The target is an intraflagellar transport protein 56-like protein from Bilateria, possibly a single domain of it: MGQFFYSAKAFDLLEKIDTNPEYWEGKRGACCGLFQMIVAKKEPKEMIHEIFTLLRNSSNPQTEQIIKVMKNWGKENNVIV

The starting binder is a nanobody of 125 residues: QVQLVESGGGLVQAGGSLRLSCAASGRTSSITIMGWFRQAPGKEREFVAAISIRRGSTYYADSVKGRFTISRDNAKNTVYLQMNSLKPEDTAVYYCAAVTVMRDRSGGLEPSFYWGQGTQVTVSS

A model of the two together, with the target as the first chain:
Amino acid sequence: MGQFFYSAKAFDLLEKIDTNPEYWEGKRGACCGLFQMIVAKKEPKEMIHEIFTLLRNSSNPQTEQIIKVMKNWGKENNVIV
Amino acid sequence: QVQLVESGGGLVQAGGSLRLSCAASGRTSSITIMGWFRQAPGKEREFVAAISIRRGSTYYADSVKGRFTISRDNAKNTVYLQMNSLKPEDTAVYYCAAVTVMRDRSGGLEPSFYWGQGTQVTVSS
């Protein structure tokens, strides 16, 4: 599993335990990096579901807009989202 | 570099109790969280419990709330998992985990996971 996925999981755990905006920012960045790897076919496209899970663990208002962009990609690439 | 050593696993009857320990060594000053994950045969590794080293706040998986308690001894760089009312479905290899947070040259946060080798917990009916 690539370094973006493990970084995103680490930020997710940090965010659960302590409220710090940098943890959300780090999780968002790691999730976007993982998505870019999926688009580049360096990670399996099924990993997009892991991204949705990690993002939805946050109550940040940006979450659904980010997910919407990724869902549109998934539909165009035959990934059930 | 962080090294984690688990102890306290074993065989116990359903309804019984067991206490796991995890001692951290190496560059422990950057550790922000210590906690426990577990992996049963044929299943993915799942989160169990975590504690903030500095703040002492805790977080538990729903499946263990009320039965398991995580605690810390910062002087020994050690965390404990008290497991009560054990059930056969708690049978797994339990892994200690630590999350470190450092800043890169750009000022961004760089977290890392460190893992122990695991300790077997077996709960018989």
């Amino acid at each position: 599993m690539g370094q973006f996925f493990y970084s995103a999981k680490a930020f997710d755990l940090l965010e659960k335990i302590d409220t710090n905006p940098e943890y959300w920012e780090g999780k968002r960045g790691a999730c976007c990096g993982l998505f870019q790897m999926i688009v580049a076919k360096k990670e399996p496209k099924e990993m997009i579901h892991e991204i949705f899970t990690l993002l939805r663990n946050s109550s940040n208002p940006q979450t659904e807009q980010i997910i919407k962009v990724m869902k549109n990609w998934g539909k165009e690439n035959n990934v059930i989202v | 570099q962080v090294q984690l050593v688990e102890s306290g696993g074993g065989l116990v009857q359903a309804g019984g109790s067991l206490r796991l320990s995890c001692a951290a060594s190496g560059r422990t000053s950057s550790i922000t969280i210590m906690g426990w994950f577990r992996q049963a045969p044929g299943k993915e590794r799942e989160f169990v419990a975590a504690i903030s080293i500095r703040r002492g706040s805790t977080y538990y998986a729903d499946s263990v709330k009320g039965r398991f308690t995580i605690s810390r001894d910062n002087a020994k760089n050690t965390v404990y998992l008290q497991m009560n009312s054990l059930k056969p479905e708690d049978t797994a290899v339990y892994y200690c985990a630590a999350v470190t947070v450092m800043r890169d040259r750009s000022g961004g946060l760089e977290p890392s996971f460190y893992w122990g080798q695991g300790t077997q917990v077996t709960v018989s009916s």

The site is mostly helical. The target's A10, F11, L13, L14 and I17 offer hydrophobic surface, alongside Y6, S7 and Y23, the basic K9 and K16, the acidic E22 and an acidic loop residue, D18. The nanobody meets it with its three binding loops, CDR1 to CDR3, and with framework residue F47. Numbering runs sequentially along each chain, not by an antibody scheme.

Every structure and outcome here is computed, and nothing has been measured. Each mutant is built on the running best and compared with it, and edits always refer to binder residues.

## Mutant 1

In CDR3, L109 rests against the target's F11, E22 and Y23. What does L109→F do?

It is predicted to bind far worse, and the model cannot place it reliably. A rigid ring may not fit where the smaller leucine does.

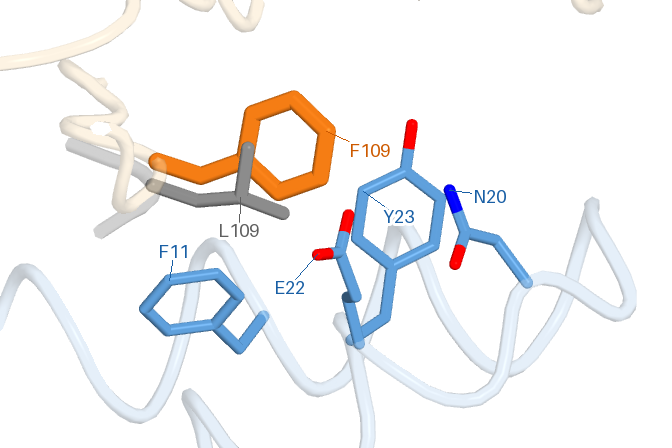
L109→F is shown near the target's F11, N20, E22 and Y23, with the old side chain gray, the new one orange and target residues blue. The close-ups each come from a single predicted structure, whose polar contacts are dashed; the text goes by what most predictions agree on, which may be fewer bonds.

## Mutant 2

R55 in CDR2 forms a salt bridge with the target's D18, and R103 in CDR3 forms one with E22. How does R55→K + R103→N fare?

The modelled interaction gets much weaker. K55 keeps its bridge, but N103 makes no lasting contact. The binder's S57 loses a hydrogen bond to the target's I17 backbone, while its W115 reaches Y6. The lost charge at 103 is a plausible cause, though neither edit is isolated.

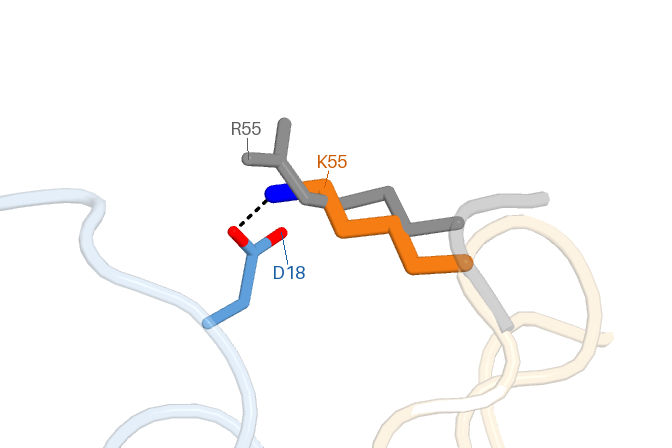
R55→K is shown with the target's D18.

## Mutant 3

S52 in CDR2 only grazes the target's I17. What follows from S52→N?

Predicted binding is about the same, and the edit is not kept. N52 and S57 both hydrogen-bond to the target's D18, but S57 gives up the I17 backbone, so gains and losses may cancel.

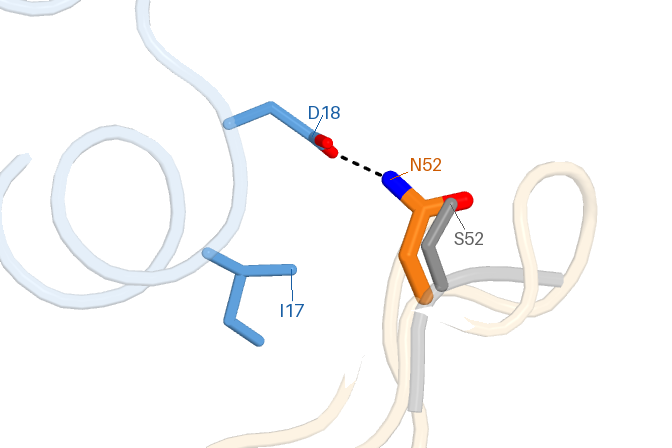
S52→N is shown beside the target's I17 and D18.

## Mutant 4

In CDR3, V99 touches the target's L14, and P111 lies against A10 and F11. What about V99→I + P111→M?

This mutant is predicted to bind far worse, with no dependable placement. Proline restricts the backbone, so replacing it may loosen the loop, but either edit could be responsible.

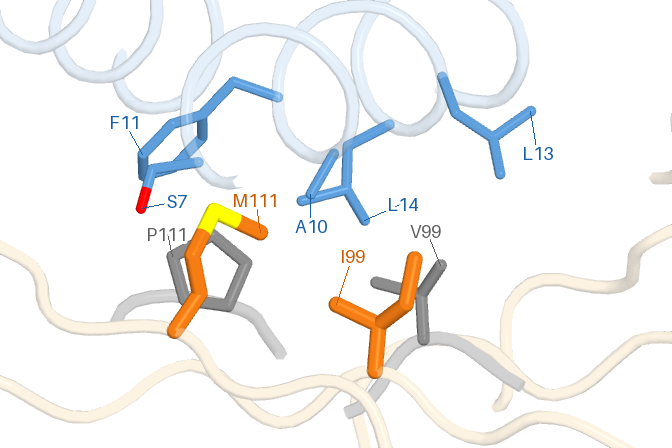
V99→I + P111→M is shown with the target's S7, A10, F11, L13 and L14.

## Mutant 5

T32 in CDR1 contacts the target's L14, while in CDR2, R55 pairs with D18 and S57 bonds to the I17 backbone. What happens with T32→A + R55→N + S57→N?

The modelled interaction gets stronger, and all three edits enter the running best. N57 preserves the backbone hydrogen bond, but A32 and N55 only skim L14 and D18. The contacts do not explain the gain, though the salt bridge from 55 appears dispensable.

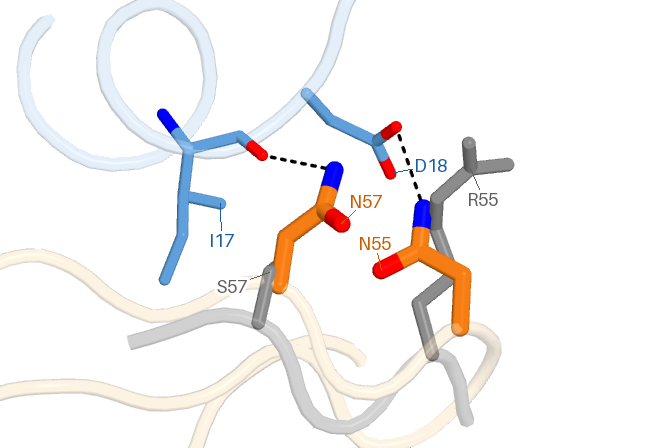
R55→N + S57→N is shown near the target's I17 and D18.

## Mutant 6

In CDR2, N55 brushes the target's D18 and T58 has no regular contact, while F113 in CDR3 covers K9, A10 and L13. How does N55→Y + T58→M + F113→L compare?

It is predicted to bind much worse, and its position on the target is uncertain. Losing the broad aromatic face at 113 may matter, as may the other two edits.

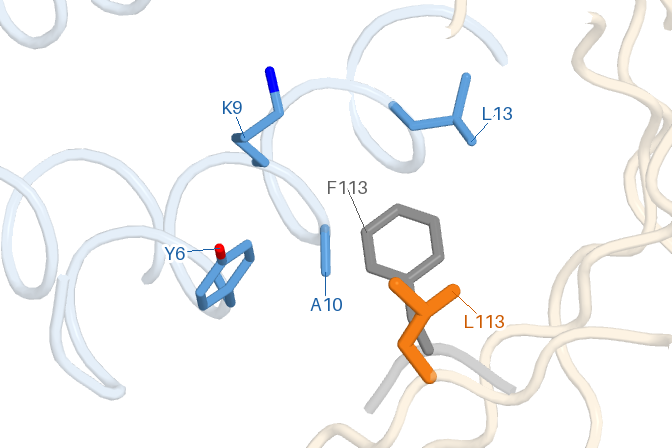
F113→L, laid onto the earlier design's pose, is shown with the target's Y6, K9, A10 and L13.

## Mutant 7

I33 in CDR1 touches the target's L13, L14 and I17. Y59 in CDR2 meets K16 and I17, and L109 meets F11, E22 and Y23. What comes of I33→F + Y59→K + L109→D?

The modelled interaction gets far weaker, and no trustworthy pose emerges. Each edit is suspect: F33 adds bulk, K59 could repel the target's K16, and D109 could repel its E22.

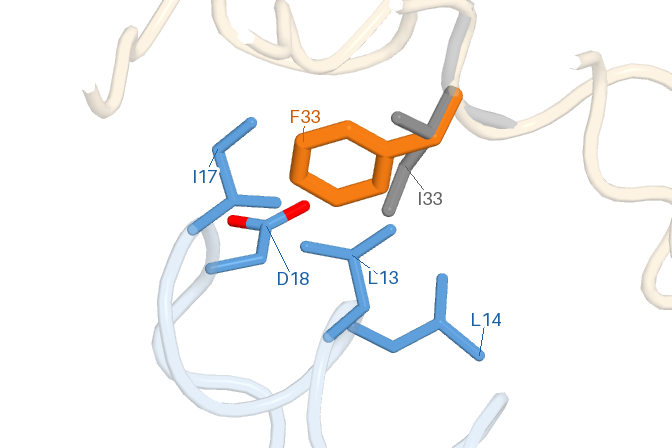
I33→F, laid onto the earlier design's pose, is shown with the target's L13, L14, I17 and D18.

## Mutant 8

The binder's I33 lies against the target's L13, L14 and I17, and V99 also touches L14. What is the effect of I33→A + V99→I?

The pair is predicted to bind better and is carried forward. A33 makes only glancing contact, while I99 spans A10, L13 and L14. The binder's A50 and S52 settle against L13 and I17 respectively, although V101 leaves L14 and F113 leaves L13.

Shrinking one side chain may make room for the other and let CDR2 approach. V99→I also appeared in mutant 4, so its effect probably depends on the accompanying edit.

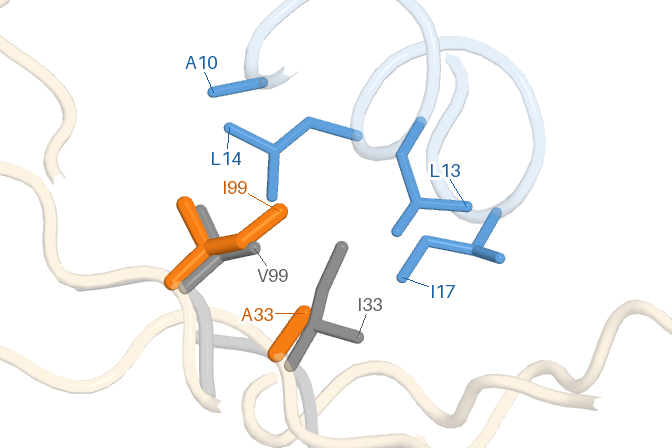
I33→A + V99→I is shown with the target's A10, L13, L14 and I17.

## Mutant 9

S52 now sits against the target's I17. What does S52→W do?

The modelled interaction gets much weaker, and the model finds no convincing way to seat the binder. Tryptophan is probably too large for a spot that serine already fills.

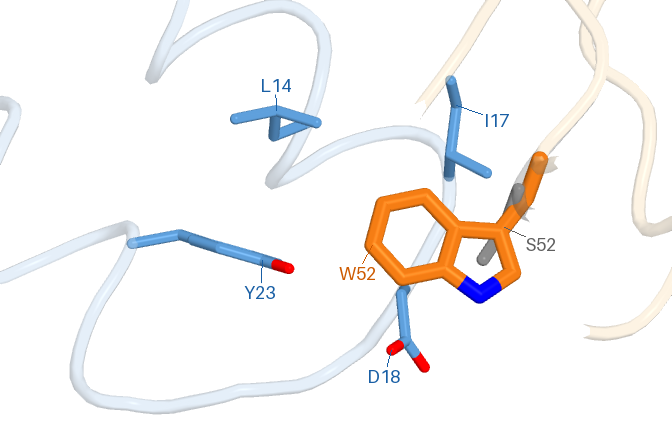
S52→W is shown among the target's L14, I17, D18 and Y23.

## Mutant 10

S52 contacts the target's I17, Y59 contacts K16 and I17, and I99 contacts A10, L13 and L14. How does S52→I + Y59→F + I99→L fare?

It is predicted to bind far worse, with no reliable pose. The edits at 59 and 99 are chemically modest, which casts suspicion on the bulkier residue at 52 without singling it out.

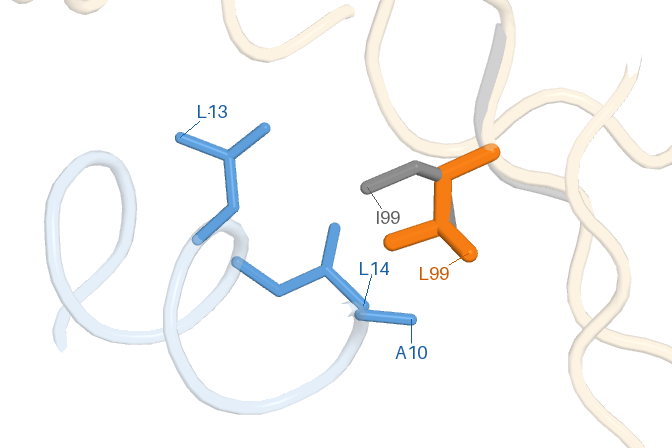
I99→L, laid onto the earlier design's pose, is shown with the target's A10, L13 and L14.

## Mutant 11

R103 holds a salt bridge to the target's E22. What changes with R103→Y?

The modelled interaction gets weaker. Y103 hydrogen-bonds to E22, but a neutral hydroxyl seems a poorer partner for the carboxylate than a positive charge. This agrees with mutant 2, which also removed the arginine.

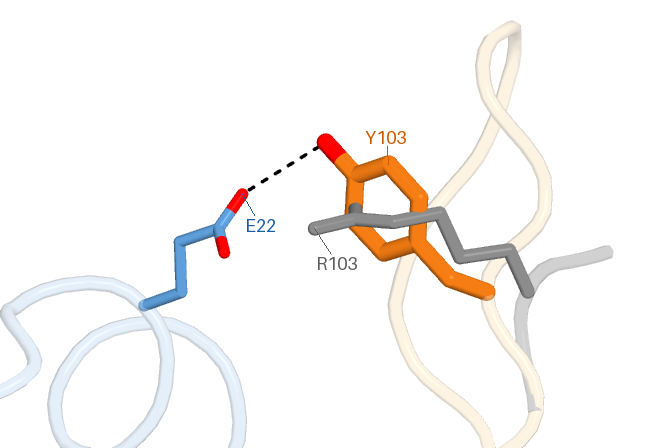
R103→Y is shown with the target's E22.

## Mutant 12

F113 rests on the target's K9 and A10. What follows from F113→W?

This mutant is predicted to bind better and becomes the running best. W113 keeps those contacts, extends to the target's Y6 and hydrogen-bonds to its backbone. The binder's N57 also nestles against I17. Tryptophan's larger ring system and its NH donor, which phenylalanine lacks, probably explain the gain.

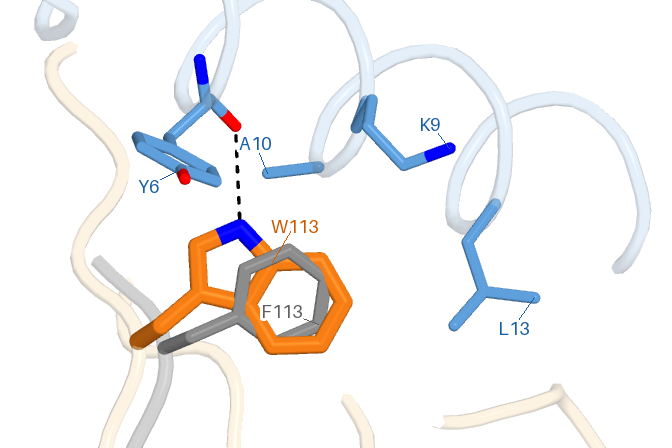
F113→W is shown with the target's Y6, K9, A10 and L13.

## Mutant 13

S52 touches the target's I17, and I99 reaches A10, L13 and L14. What happens with S52→I + I99→L?

The modelled interaction gets far weaker. I52 still meets I17, but N57 loses both its hydrogen bond and its packing there. L99 and F47 lose L13, while F47 picks up K9 and W115 picks up Y6. The binder appears to shift, perhaps pushed by the larger residue at 52.

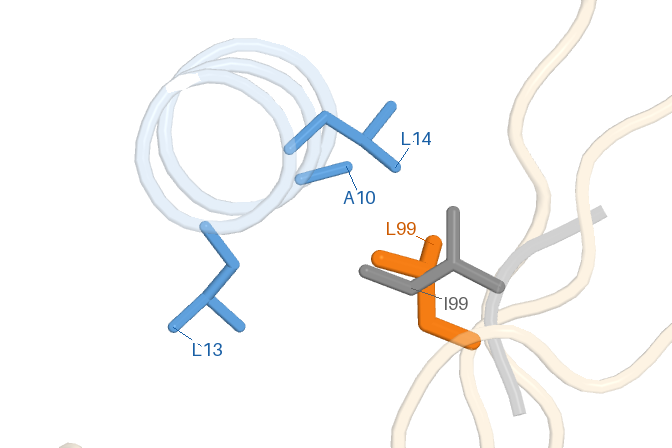
I99→L is shown beside the target's A10, L13 and L14.

## Mutant 14

In CDR2, A50 contacts the target's L13, and R54 forms a salt bridge with D18 in the running best. How does A50→Y + R54→Y compare?

It is predicted to bind worse. Y50 stays on L13, which W113 now also touches, but Y54 only skims D18 and Y23. The missing salt bridge is a likely cost, although crowding at 50 cannot be excluded.

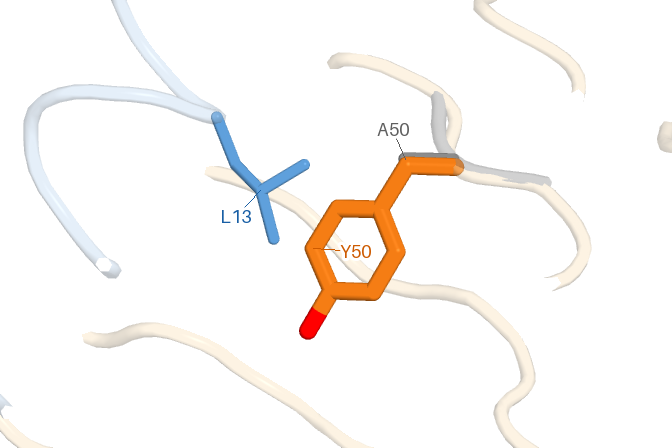
A50→Y is shown with the target's L13.

## Mutant 15

S52 lies against the target's I17, N55 grazes I17 and D18, and M102 in CDR3 has no consistent contact. What about S52→N + N55→S + M102→L?

The modelled interaction is essentially unchanged, so the running best stays. N52 and S55 hydrogen-bond to D18, A50 and Y59 gain contact with I17, and L102 remains uninvolved. However, N57 loses its bond to the I17 backbone. As in mutant 3, this looks like an even trade.

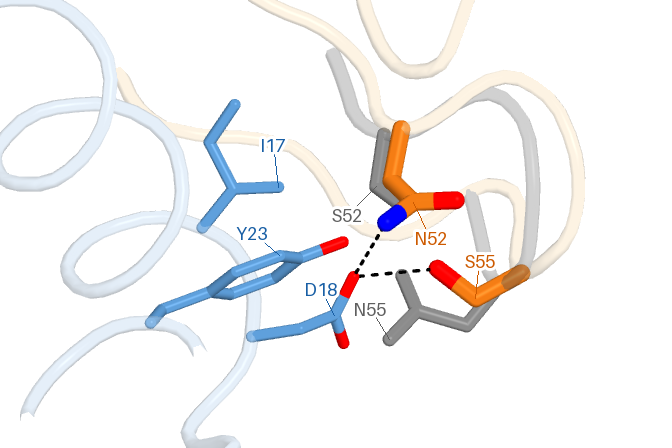
S52→N + N55→S is shown with the target's I17, D18 and Y23.

## Mutant 16

A33 lightly brushes the target's L14 and I17, and S52 sits on I17. What is the effect of A33→F + S52→W?

This mutant is predicted to bind far worse. Both rings reach I17, and W52 also meets D18. Yet A50 loses L13, I99 loses L14, and N57 loses its backbone hydrogen bond. The large side chains probably prop the surfaces apart.

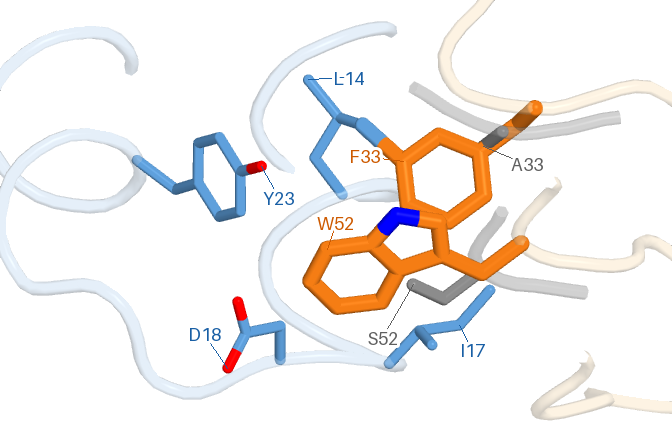
A33→F + S52→W is shown with the target's L14, I17, D18 and Y23.

## Mutant 17

With S52 still against the target's I17, what does S52→I do alone?

The modelled interaction gets much weaker. I52 touches I17 and D18, and Y59 gains I17, but N57 no longer packs there. Since similarly sized asparagine is tolerated, isoleucine's branching or its lack of polarity beside D18 may be the problem. This edit could account for mutants 10 and 13, leaving the effects of I99→L and Y59→F unknown.

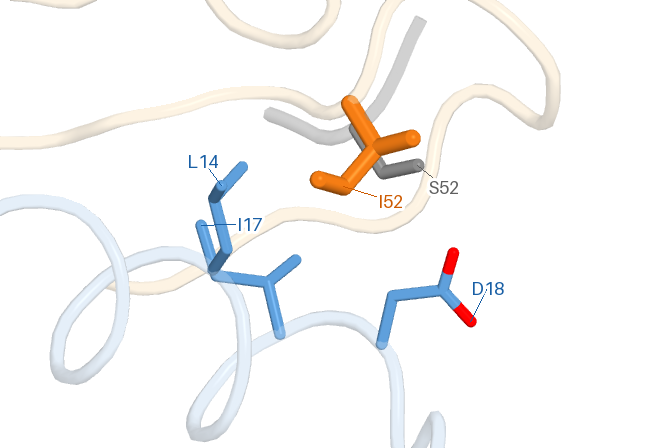
S52→I is shown beside the target's L14, I17 and D18.

## What the target wants

The best design overall is mutant 12, which carries T32→A + I33→A + R55→N + S57→N + V99→I + F113→W. It has a confidently modelled interface and is predicted to bind far better than the starting nanobody.

Its sequence is: QVQLVESGGGLVQAGGSLRLSCAASGRTSSIAAMGWFRQAPGKEREFVAAISIRNGNTYYADSVKGRFTISRDNAKNTVYLQMNSLKPEDTAVYYCAAITVMRDRSGGLEPSWYWGQGTQVTVSS

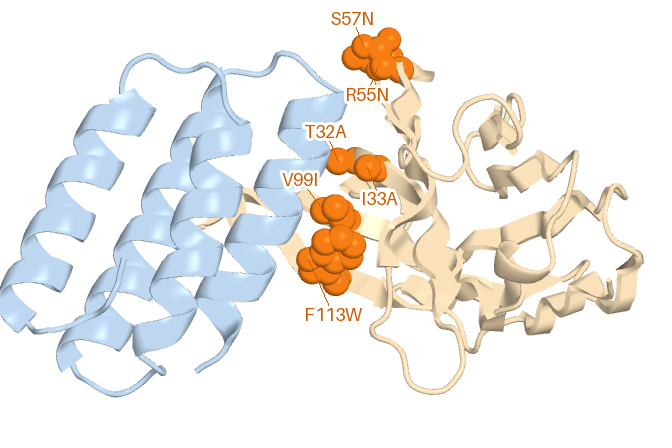
The final complex is shown with the target pale blue, the binder pale orange and the side chains that differ from the start as orange spheres.

The predictions favor closely fitted hydrophobic side chains on the target's helical face. The binder's I99, paired with a small A33, covers A10, L13 and L14, while F47 and A50 also meet L13. L109 and P111 flank the target's F11, and Y59 rests on K16. Tryptophan is favored at 113, where it adds surface and a hydrogen bond to the target's Y6 backbone.

Around this patch, the predictions favor arginine at 103 for the target's E22 and, less certainly, at 54 for D18. Position 52 suits a modest polar residue, serine or asparagine, and N57 holds the target's I17 backbone.

They argue against tryptophan or isoleucine at 52, phenylalanine at 109 and loss of the charge at 103. Phenylalanine at 33 and methionine at 111 also look risky, though both appear only alongside other edits. On this target, added bulk is favored only where there seems to be room for it.